# Editing a minibinder against SufE

The target is the bacterial Fe-S metabolism protein SufE.

Target sequence: MNKLEEIIETFQDLDNESRLQLLIDFAEKLPPIPEAYCTLVQKQAHRVHECQTSVSLWVNVVNGKVQIYADVPRESPTVRGFIALLIKAFTGASPIEIDKAPTDILNRTGLASSLGMMRLQGLSAVYRRIKDETRRASFLNSRN

Starting binder sequence: QPPTEADVVALLRRLVLADPDDIDEARRLFDRAEAAARRVPISRSTRRLLRRQRRQLRRRERRARRRRRR

Computed backbone of the complex, before any changes:
């Protein structure tokens, strides 16, 4: 929660040009996916179908902390950047922190005014998928 | 060579991208940005970003001290 709030505050202080530049900087920091996830079978099984960009997403809960990987095309830097931002914000967060995170972060960051409608819809779907997969992974862990 | 406003902004962007748990690196990046900012005129937006990052860094430092005491 603290990490996401600090990132949102920082974006709010920027103008639109600077927001897009910072997003591109985040894209350069997107961690690579583990080799086991690199197959077409894995990427298709984890595809976020609501997103026009070819995004594949892996969400795990390890020792009560969320771990996220994403595969995003390099030719889509704003999508890559937003997903890298989410990964940095949520790394090490508990599932309950992610569940309580606000749903309107594209508006709160000011990015909604800088991105096209299709991109906003796709990114919102990715964000919702992270929340849903976190809840599912947390439920499975609590049954053990 | 003297710093530019772009240099101040680049350091602050690096700070935003740094590992939020690596407080020592965050302090080093912020101190460099602040030092550069004293040597060049910066816009109101850059000064606002500098103030924001100072506040966030101080918050992180306070939390780290409290965790060590517990």

Every structure here is a computer prediction, and every outcome is calculated from the predicted interface rather than measured.

## Helix 1, its neighbouring loop and helix 3

What happens with glycine in place of the binder's Ser45, a helix 3 residue with no lasting target contact? The modelled interaction gets weaker, so the starting design remains the incumbent, the best design so far and the base for the next step. Gly45 only grazes SufE's Asp13, and contacts shift elsewhere, with binder Arg63 losing its salt bridge to target Glu6. Glycine's flexibility may unsettle the helix.

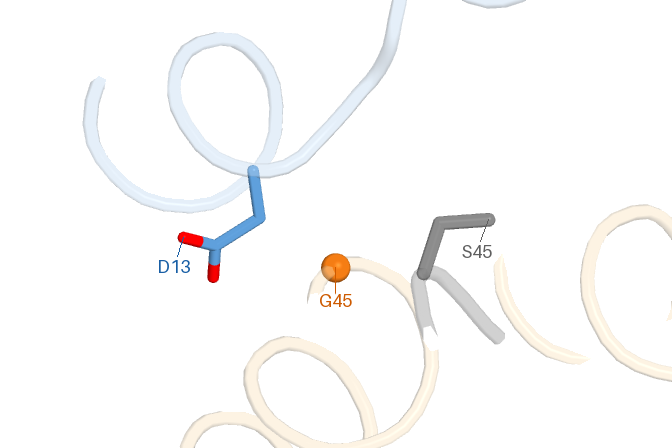
Glycine in place of Ser45 near target Asp13, with the old side chain gray, the new residue orange and target residues blue. Each close-up shows one of several predicted models, with close polar atoms joined by dashes; the discussion ignores those that don't recur across predictions.

What about serine in place of both Leu17 and Leu49? Leu17, on helix 1, rests against SufE's Asp25 and Phe26 and makes a backbone hydrogen bond to its Lys88, while Leu49, on helix 3, meets its Leu14. The pair leaves the modelled interaction far weaker. Ser17 still touches target Asp25 and Phe26 and hydrogen-bonds to Lys29, but Ser49 merely brushes target Asp13. Lost hydrophobic surface at either site is a plausible cause.

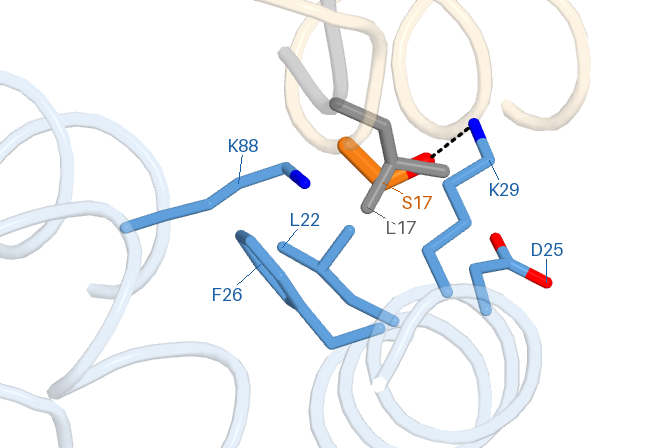
Serine in place of Leu17, beside target Asp25, Phe26 and Lys29.

How does the binder fare with glutamine in place of Pro20, a loop residue lying against SufE's Lys3, and lysine in place of Arg59, a helix 3 residue salt-bridged to its Glu9? Predicted binding weakens. Gln20 keeps the contact with target Lys3, but Lys59 finds no steady partner. The missing salt bridge or a looser loop could be responsible.

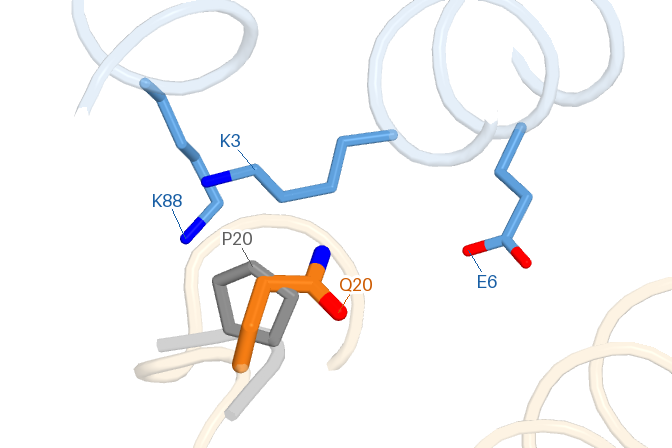
Glutamine in place of Pro20, with target Lys3, Glu6 and Lys88.

What does arginine in place of Leu49 do, where the leucine leans on SufE's Leu14? It makes the modelled interaction much weaker, and the binder can no longer be placed reliably on the target. A long, charged side chain probably suits this small nonpolar patch poorly, even with target Asp13 nearby.

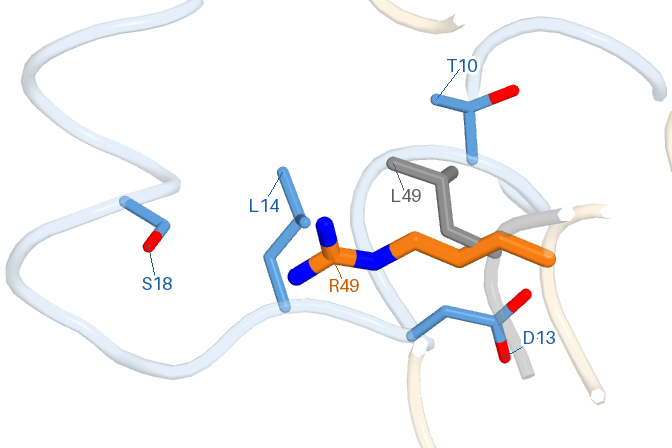
Arginine in place of Leu49, near target Thr10, Asp13 and Leu14.

What if lysine goes in place of Leu17, against SufE's Asp25 and Phe26, and asparagine in place of Arg60, which pairs with its Glu6 from helix 3? The modelled interaction weakens sharply, leaving no trustworthy arrangement to inspect. The step gives up both a hydrophobic side chain and a charge partner, and either might matter.

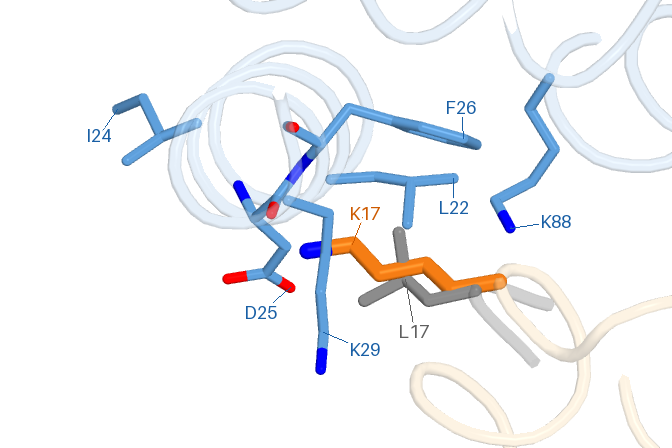
Lysine in place of Leu17, overlaid on the incumbent's pose near target Asp25, Phe26 and Lys29.

## Helix 3 and the target's acidic stripe

Arg48, on the binder's helix 3, touches SufE's Asp13 and hydrogen-bonds to its backbone, while Arg59 pairs with target Glu9. What follows from alanine in place of Arg48 and proline in place of Arg59? The result is a far weaker modelled interaction, with the binder's position uncertain. Both edits remove positive charge facing acidic residues, and proline may also distort the helix.

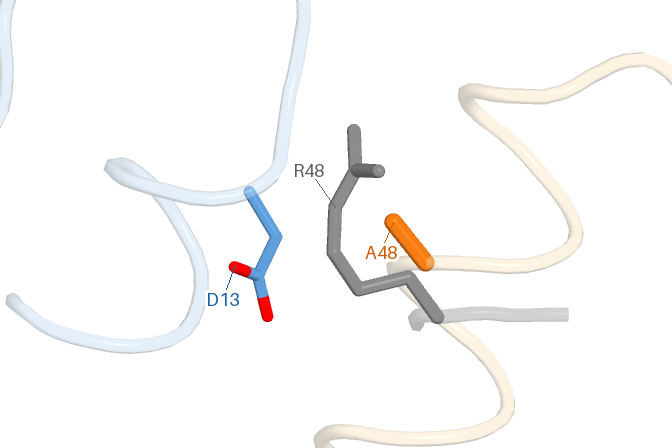
Alanine in place of Arg48, opposite target Asp13.

And lysine in place of Arg48, beside SufE's Asp13, together with serine in place of Arg63, which reaches from helix 3 to its Asn2 and Glu6? Here the modelled interaction gets weaker. Lys48 still touches target Asp13 but lacks the backbone hydrogen bond, and Ser63 has no regular contact. Either loss could contribute.

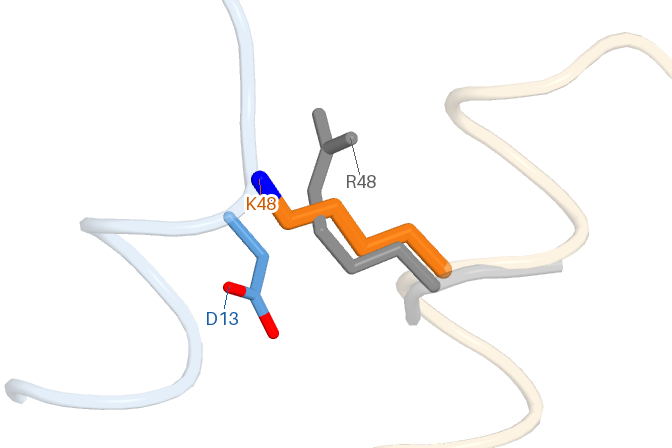
Lysine in place of Arg48, next to target Asp13.

The binder's Gln56, midway along helix 3, lies against SufE's Glu6 and hydrogen-bonds to that residue's backbone and to target Glu9. What does aspartate in place of Gln56 bring? Predicted binding is much weaker, and no dependable complex emerges. Aspartate is shorter, cannot donate those hydrogen bonds and is probably repelled by the glutamates.

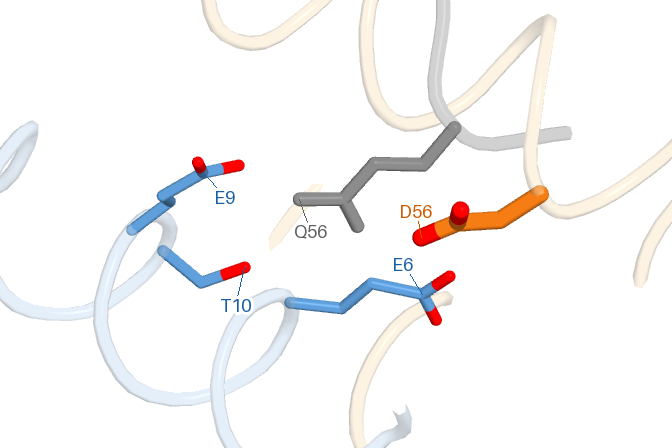
Aspartate in place of Gln56, among target Glu6, Glu9 and Thr10.

How about histidine in place of Arg52, the helix 3 residue that forms salt bridges with SufE's Glu9 and Asp13? The modelled interaction becomes far weaker, and the docking is unresolved. Histidine is shorter and mostly neutral, so it likely cannot span these acidic side chains as arginine does.

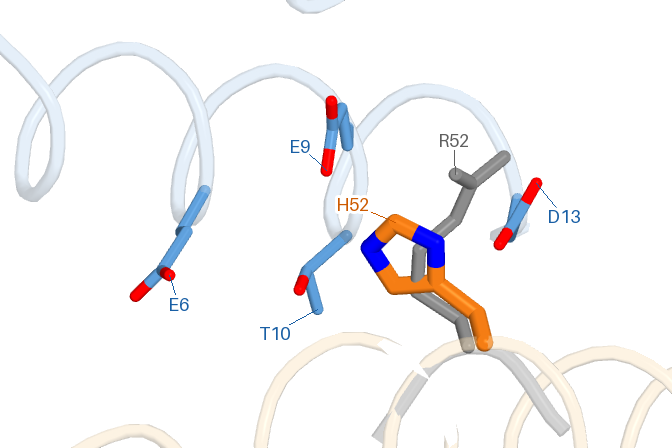
Histidine in place of Arg52, overlaid on the incumbent's pose near target Glu9 and Asp13.

What comes of glycine in place of both Ala18, a loop residue just brushing SufE's Lys88, and Gln56, the partner of its Glu6 and Glu9? A large drop in predicted binding follows, with no clear placement of the binder. Losing the glutamine's hydrogen bonds is one likely cost, and extra backbone freedom at both sites is another.

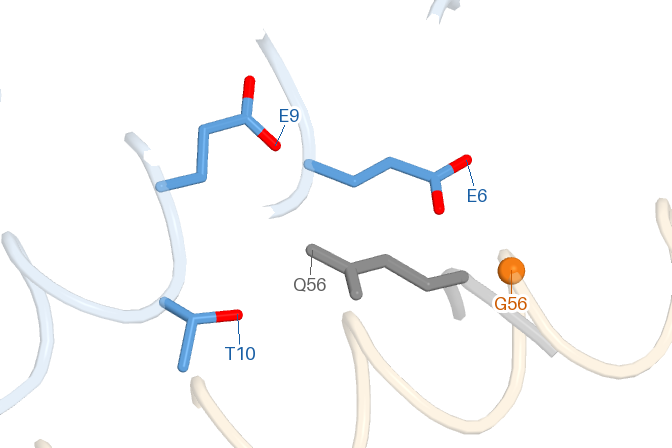
Glycine in place of Gln56, facing target Glu6, Glu9 and Thr10.

What if asparagine stands in place of Gln56 and threonine in place of Arg59, residues that between them engage SufE's Glu6 and Glu9? The modelled interaction again gets much weaker, and its geometry is too uncertain to read. Asparagine keeps the amide but shortens its reach, while threonine gives up both length and charge. Either could leave the glutamates without a partner.

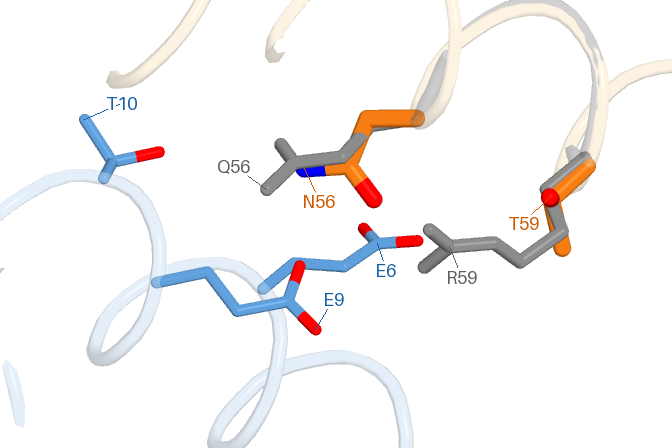
Asparagine in place of Gln56 and threonine in place of Arg59, overlaid on the incumbent's pose by target Glu6, Glu9 and Thr10.

Binder Arg52 pairs with SufE's Glu9 and Asp13, and Arg60 with its Glu6. How do isoleucine in place of Arg52 and tyrosine in place of Arg60 compare? They weaken the modelled interaction greatly, and the binder has no well-defined seat. Neither can form a salt bridge, which presumably matters on so acidic a surface.

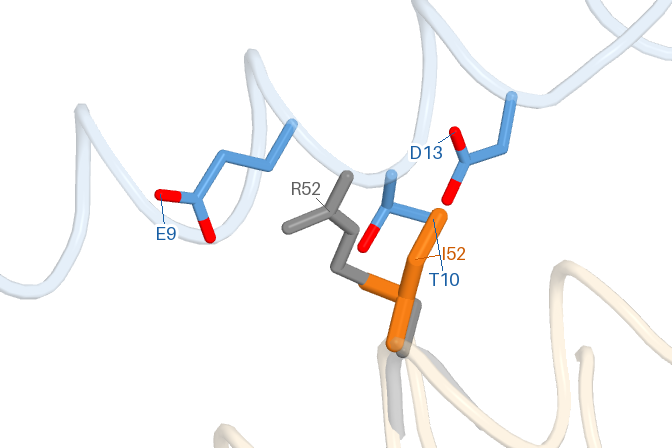
Isoleucine in place of Arg52, overlaid on the incumbent's pose beside target Glu9, Thr10 and Asp13.

What is the effect of alanine in place of Arg63, which touches SufE's Asn2 and salt-bridges to its Glu6? The modelled interaction comes out weaker. Ala63 makes no lasting contact, and binder Arg48 loses its hydrogen bond to the backbone of target Asp13. Charge at this end of the helix seems to help the starting design, which is still the incumbent.

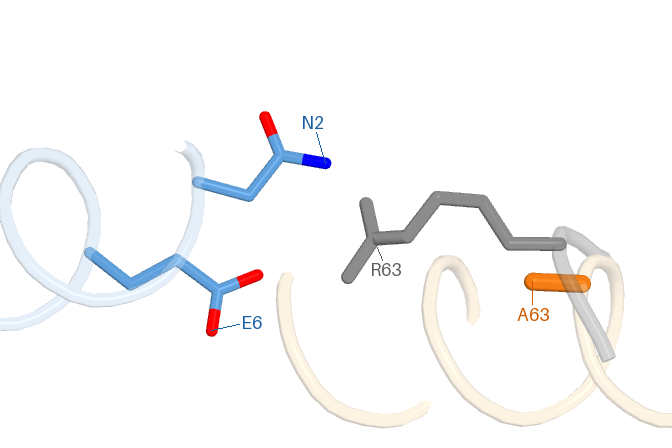
Alanine in place of Arg63, near target Asn2 and Glu6.

## Around the target's Phe26 and Leu14

On helix 1, binder Arg13 touches SufE's Gln21 and salt-bridges to its Asp25, while Leu17 covers target Asp25 and Phe26. What about glutamate in place of Arg13 and arginine in place of Leu17? Predicted binding falls steeply, without a credible bound arrangement. Glutamate may be repelled by target Asp25, and arginine may fit poorly against Phe26.

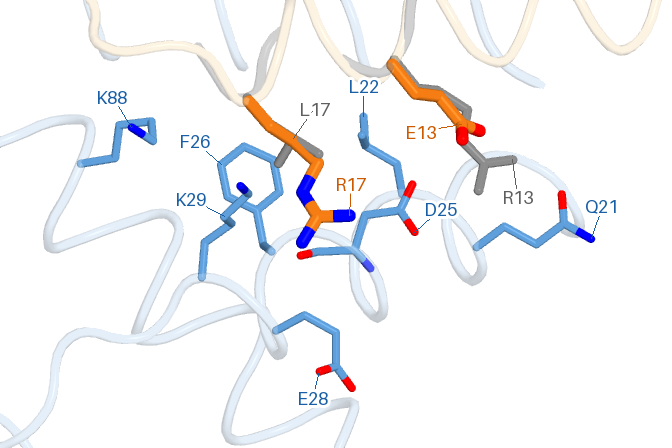
Glutamate in place of Arg13 and arginine in place of Leu17, overlaid on the incumbent's pose near target Gln21, Asp25 and Phe26.

What happens with valine in place of Leu17, which contacts SufE's Asp25, Phe26 and Lys88, plus glycine in place of Ser45, which has no steady partner? The modelled interaction gets far stronger, and both edits enter the new incumbent.

Val17 nestles against target Asp25, Phe26 and Lys29, and the backbone hydrogen bond to Lys88 passes to binder Val16. Gly45 skims target Asp13. Binder Leu49 now meets target Thr10 and Gln56 gains a hydrogen bond to target Glu6, although Arg48 and Arg52 lose some contact with SufE's Asp13. Since Gly45 alone is unfavorable, the compact valine plausibly lets the binder settle differently, but it is never tested without the glycine.

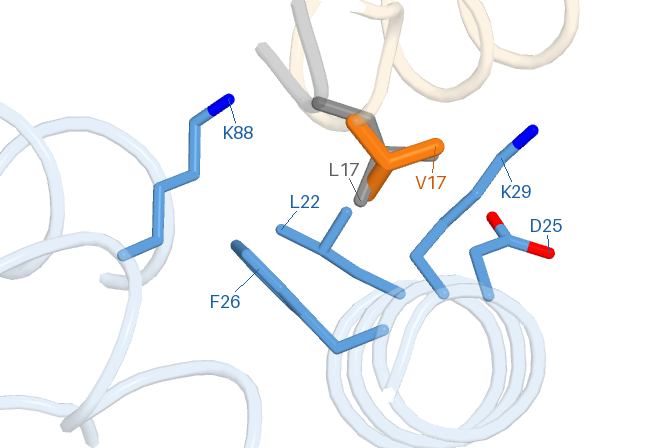
Valine in place of Leu17, with target Asp25, Phe26, Lys29 and Lys88.

What does isoleucine in place of Leu49 change, now that the leucine rests on SufE's Thr10? It strengthens the modelled interaction and is carried forward. Ile49 spreads across target Thr10, Asp13 and Leu14. Binder Arg48 regains contact with target Asp13, and Arg52 now touches target Glu6 and hydrogen-bonds to Thr10. Branching closer to the backbone appears to fit this patch better while keeping it nonpolar.

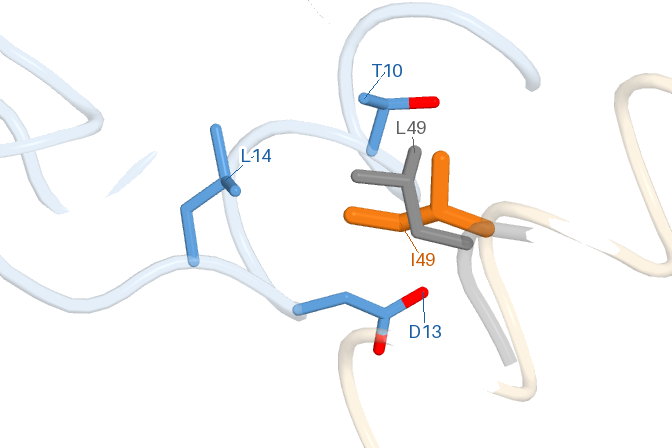
Isoleucine in place of Leu49, beside target Thr10, Asp13 and Leu14.

## The target's glutamates and lysines

How does histidine in place of Arg52 fare in this incumbent, where the arginine bridges SufE's Glu9 and Asp13 and also contacts its Glu6 and Thr10? As before, the modelled interaction is far weaker and the binder's placement unreliable. The same result in two backgrounds suggests a need for arginine's charge and reach.

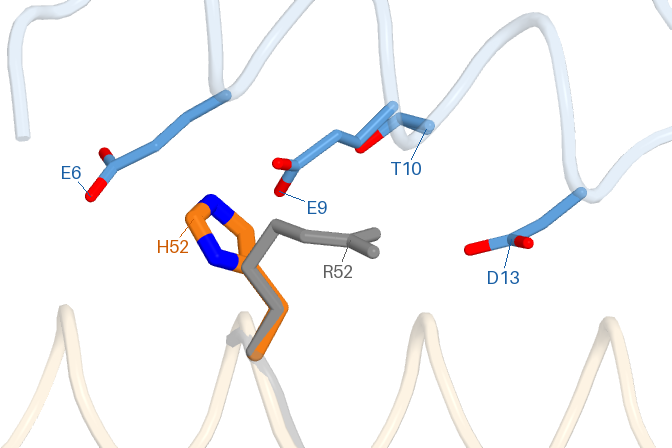
Histidine in place of Arg52, overlaid on the incumbent's pose among target Glu6, Glu9, Thr10 and Asp13.

What about phenylalanine in place of Val17, which sits against SufE's Asp25, Phe26 and Lys29, and tyrosine in place of Arg59, now salt-bridged to its Glu6? Much weaker predicted binding results, with no convincing complex. The ring may be too bulky for position 17, though the lost charge at 59 could also explain it.

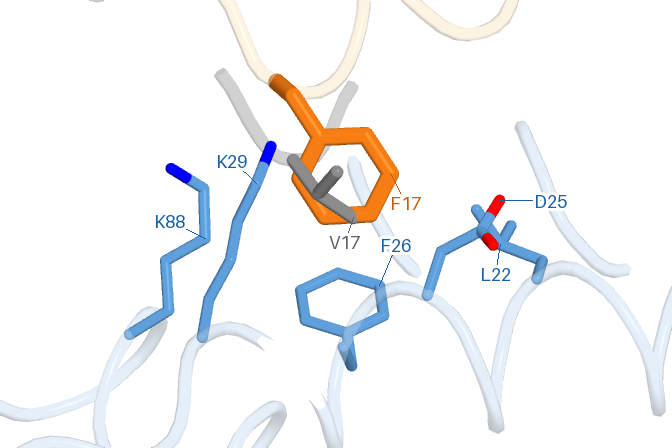
Phenylalanine in place of Val17, near target Asp25, Phe26 and Lys29.

What follows from aspartate in place of Pro20, by now only grazing SufE's Lys88, and glutamine in place of Arg70, the binder's unengaged end residue? The modelled interaction grows stronger, and both edits are kept. Asp20 forms salt bridges with target Lys3 and Lys88, while Gln70 has no steady contact. The new charge pairing is the likelier explanation, although this step does not separate the edits.

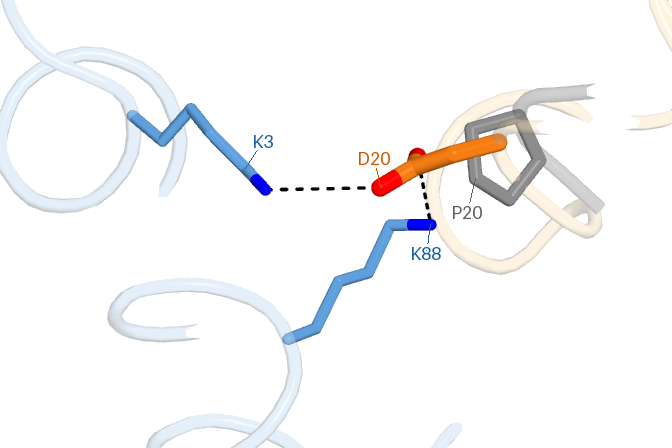
Aspartate in place of Pro20, with target Lys3 and Lys88.

## The whole interface

This last incumbent is the best design overall, with a modelled interaction far stronger than at the start. It carries Val17, Asp20, Gly45, Ile49 and Gln70.

Final binder sequence: QPPTEADVVALLRRLVVADDDDIDEARRLFDRAEAAARRVPISRGTRRILRRQRRQLRRRERRARRRRRQ

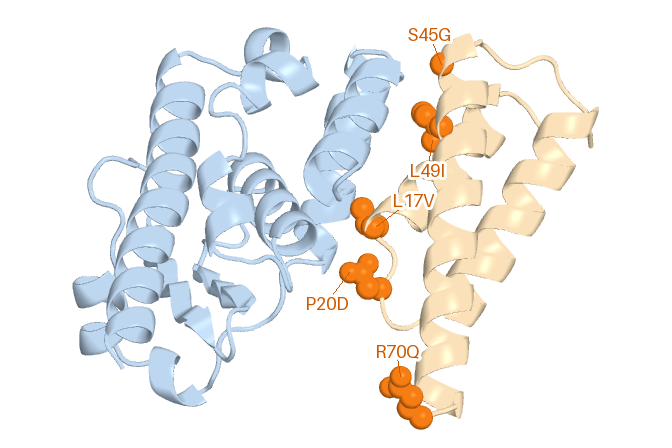
The final complex, with SufE pale blue, the binder pale orange and side chains that differ from the start as orange spheres.

The predictions favor long, positive or hydrogen-bond-donating side chains along helix 3, facing SufE's Glu6, Glu9 and Asp13. Single edits make the clearest case for the binder's Arg52 and Gln56, while its Arg48 and Arg59 add flanking salt bridges. Binder Arg63 helps at the start, though it is not among the final contacts.

They also favor modest, branched hydrophobic residues: isoleucine at binder position 49 against target Thr10 and Leu14, and valine at 17 against target Phe26. Nearby, binder Val16 covers target Leu22 and Phe26, and Arg13 pairs with target Asp25. In the loop, an acidic residue at 20 appears to suit SufE's Lys3 and Lys88.

The changes to avoid, on these predictions, are histidine at binder position 52, aspartate at 56 and arginine at 49. With less certainty, because the edits come in pairs, the same goes for polar, charged or aromatic side chains at 17, a reversed charge at 13, a shorter neutral residue at 56 and giving up the arginine at 59.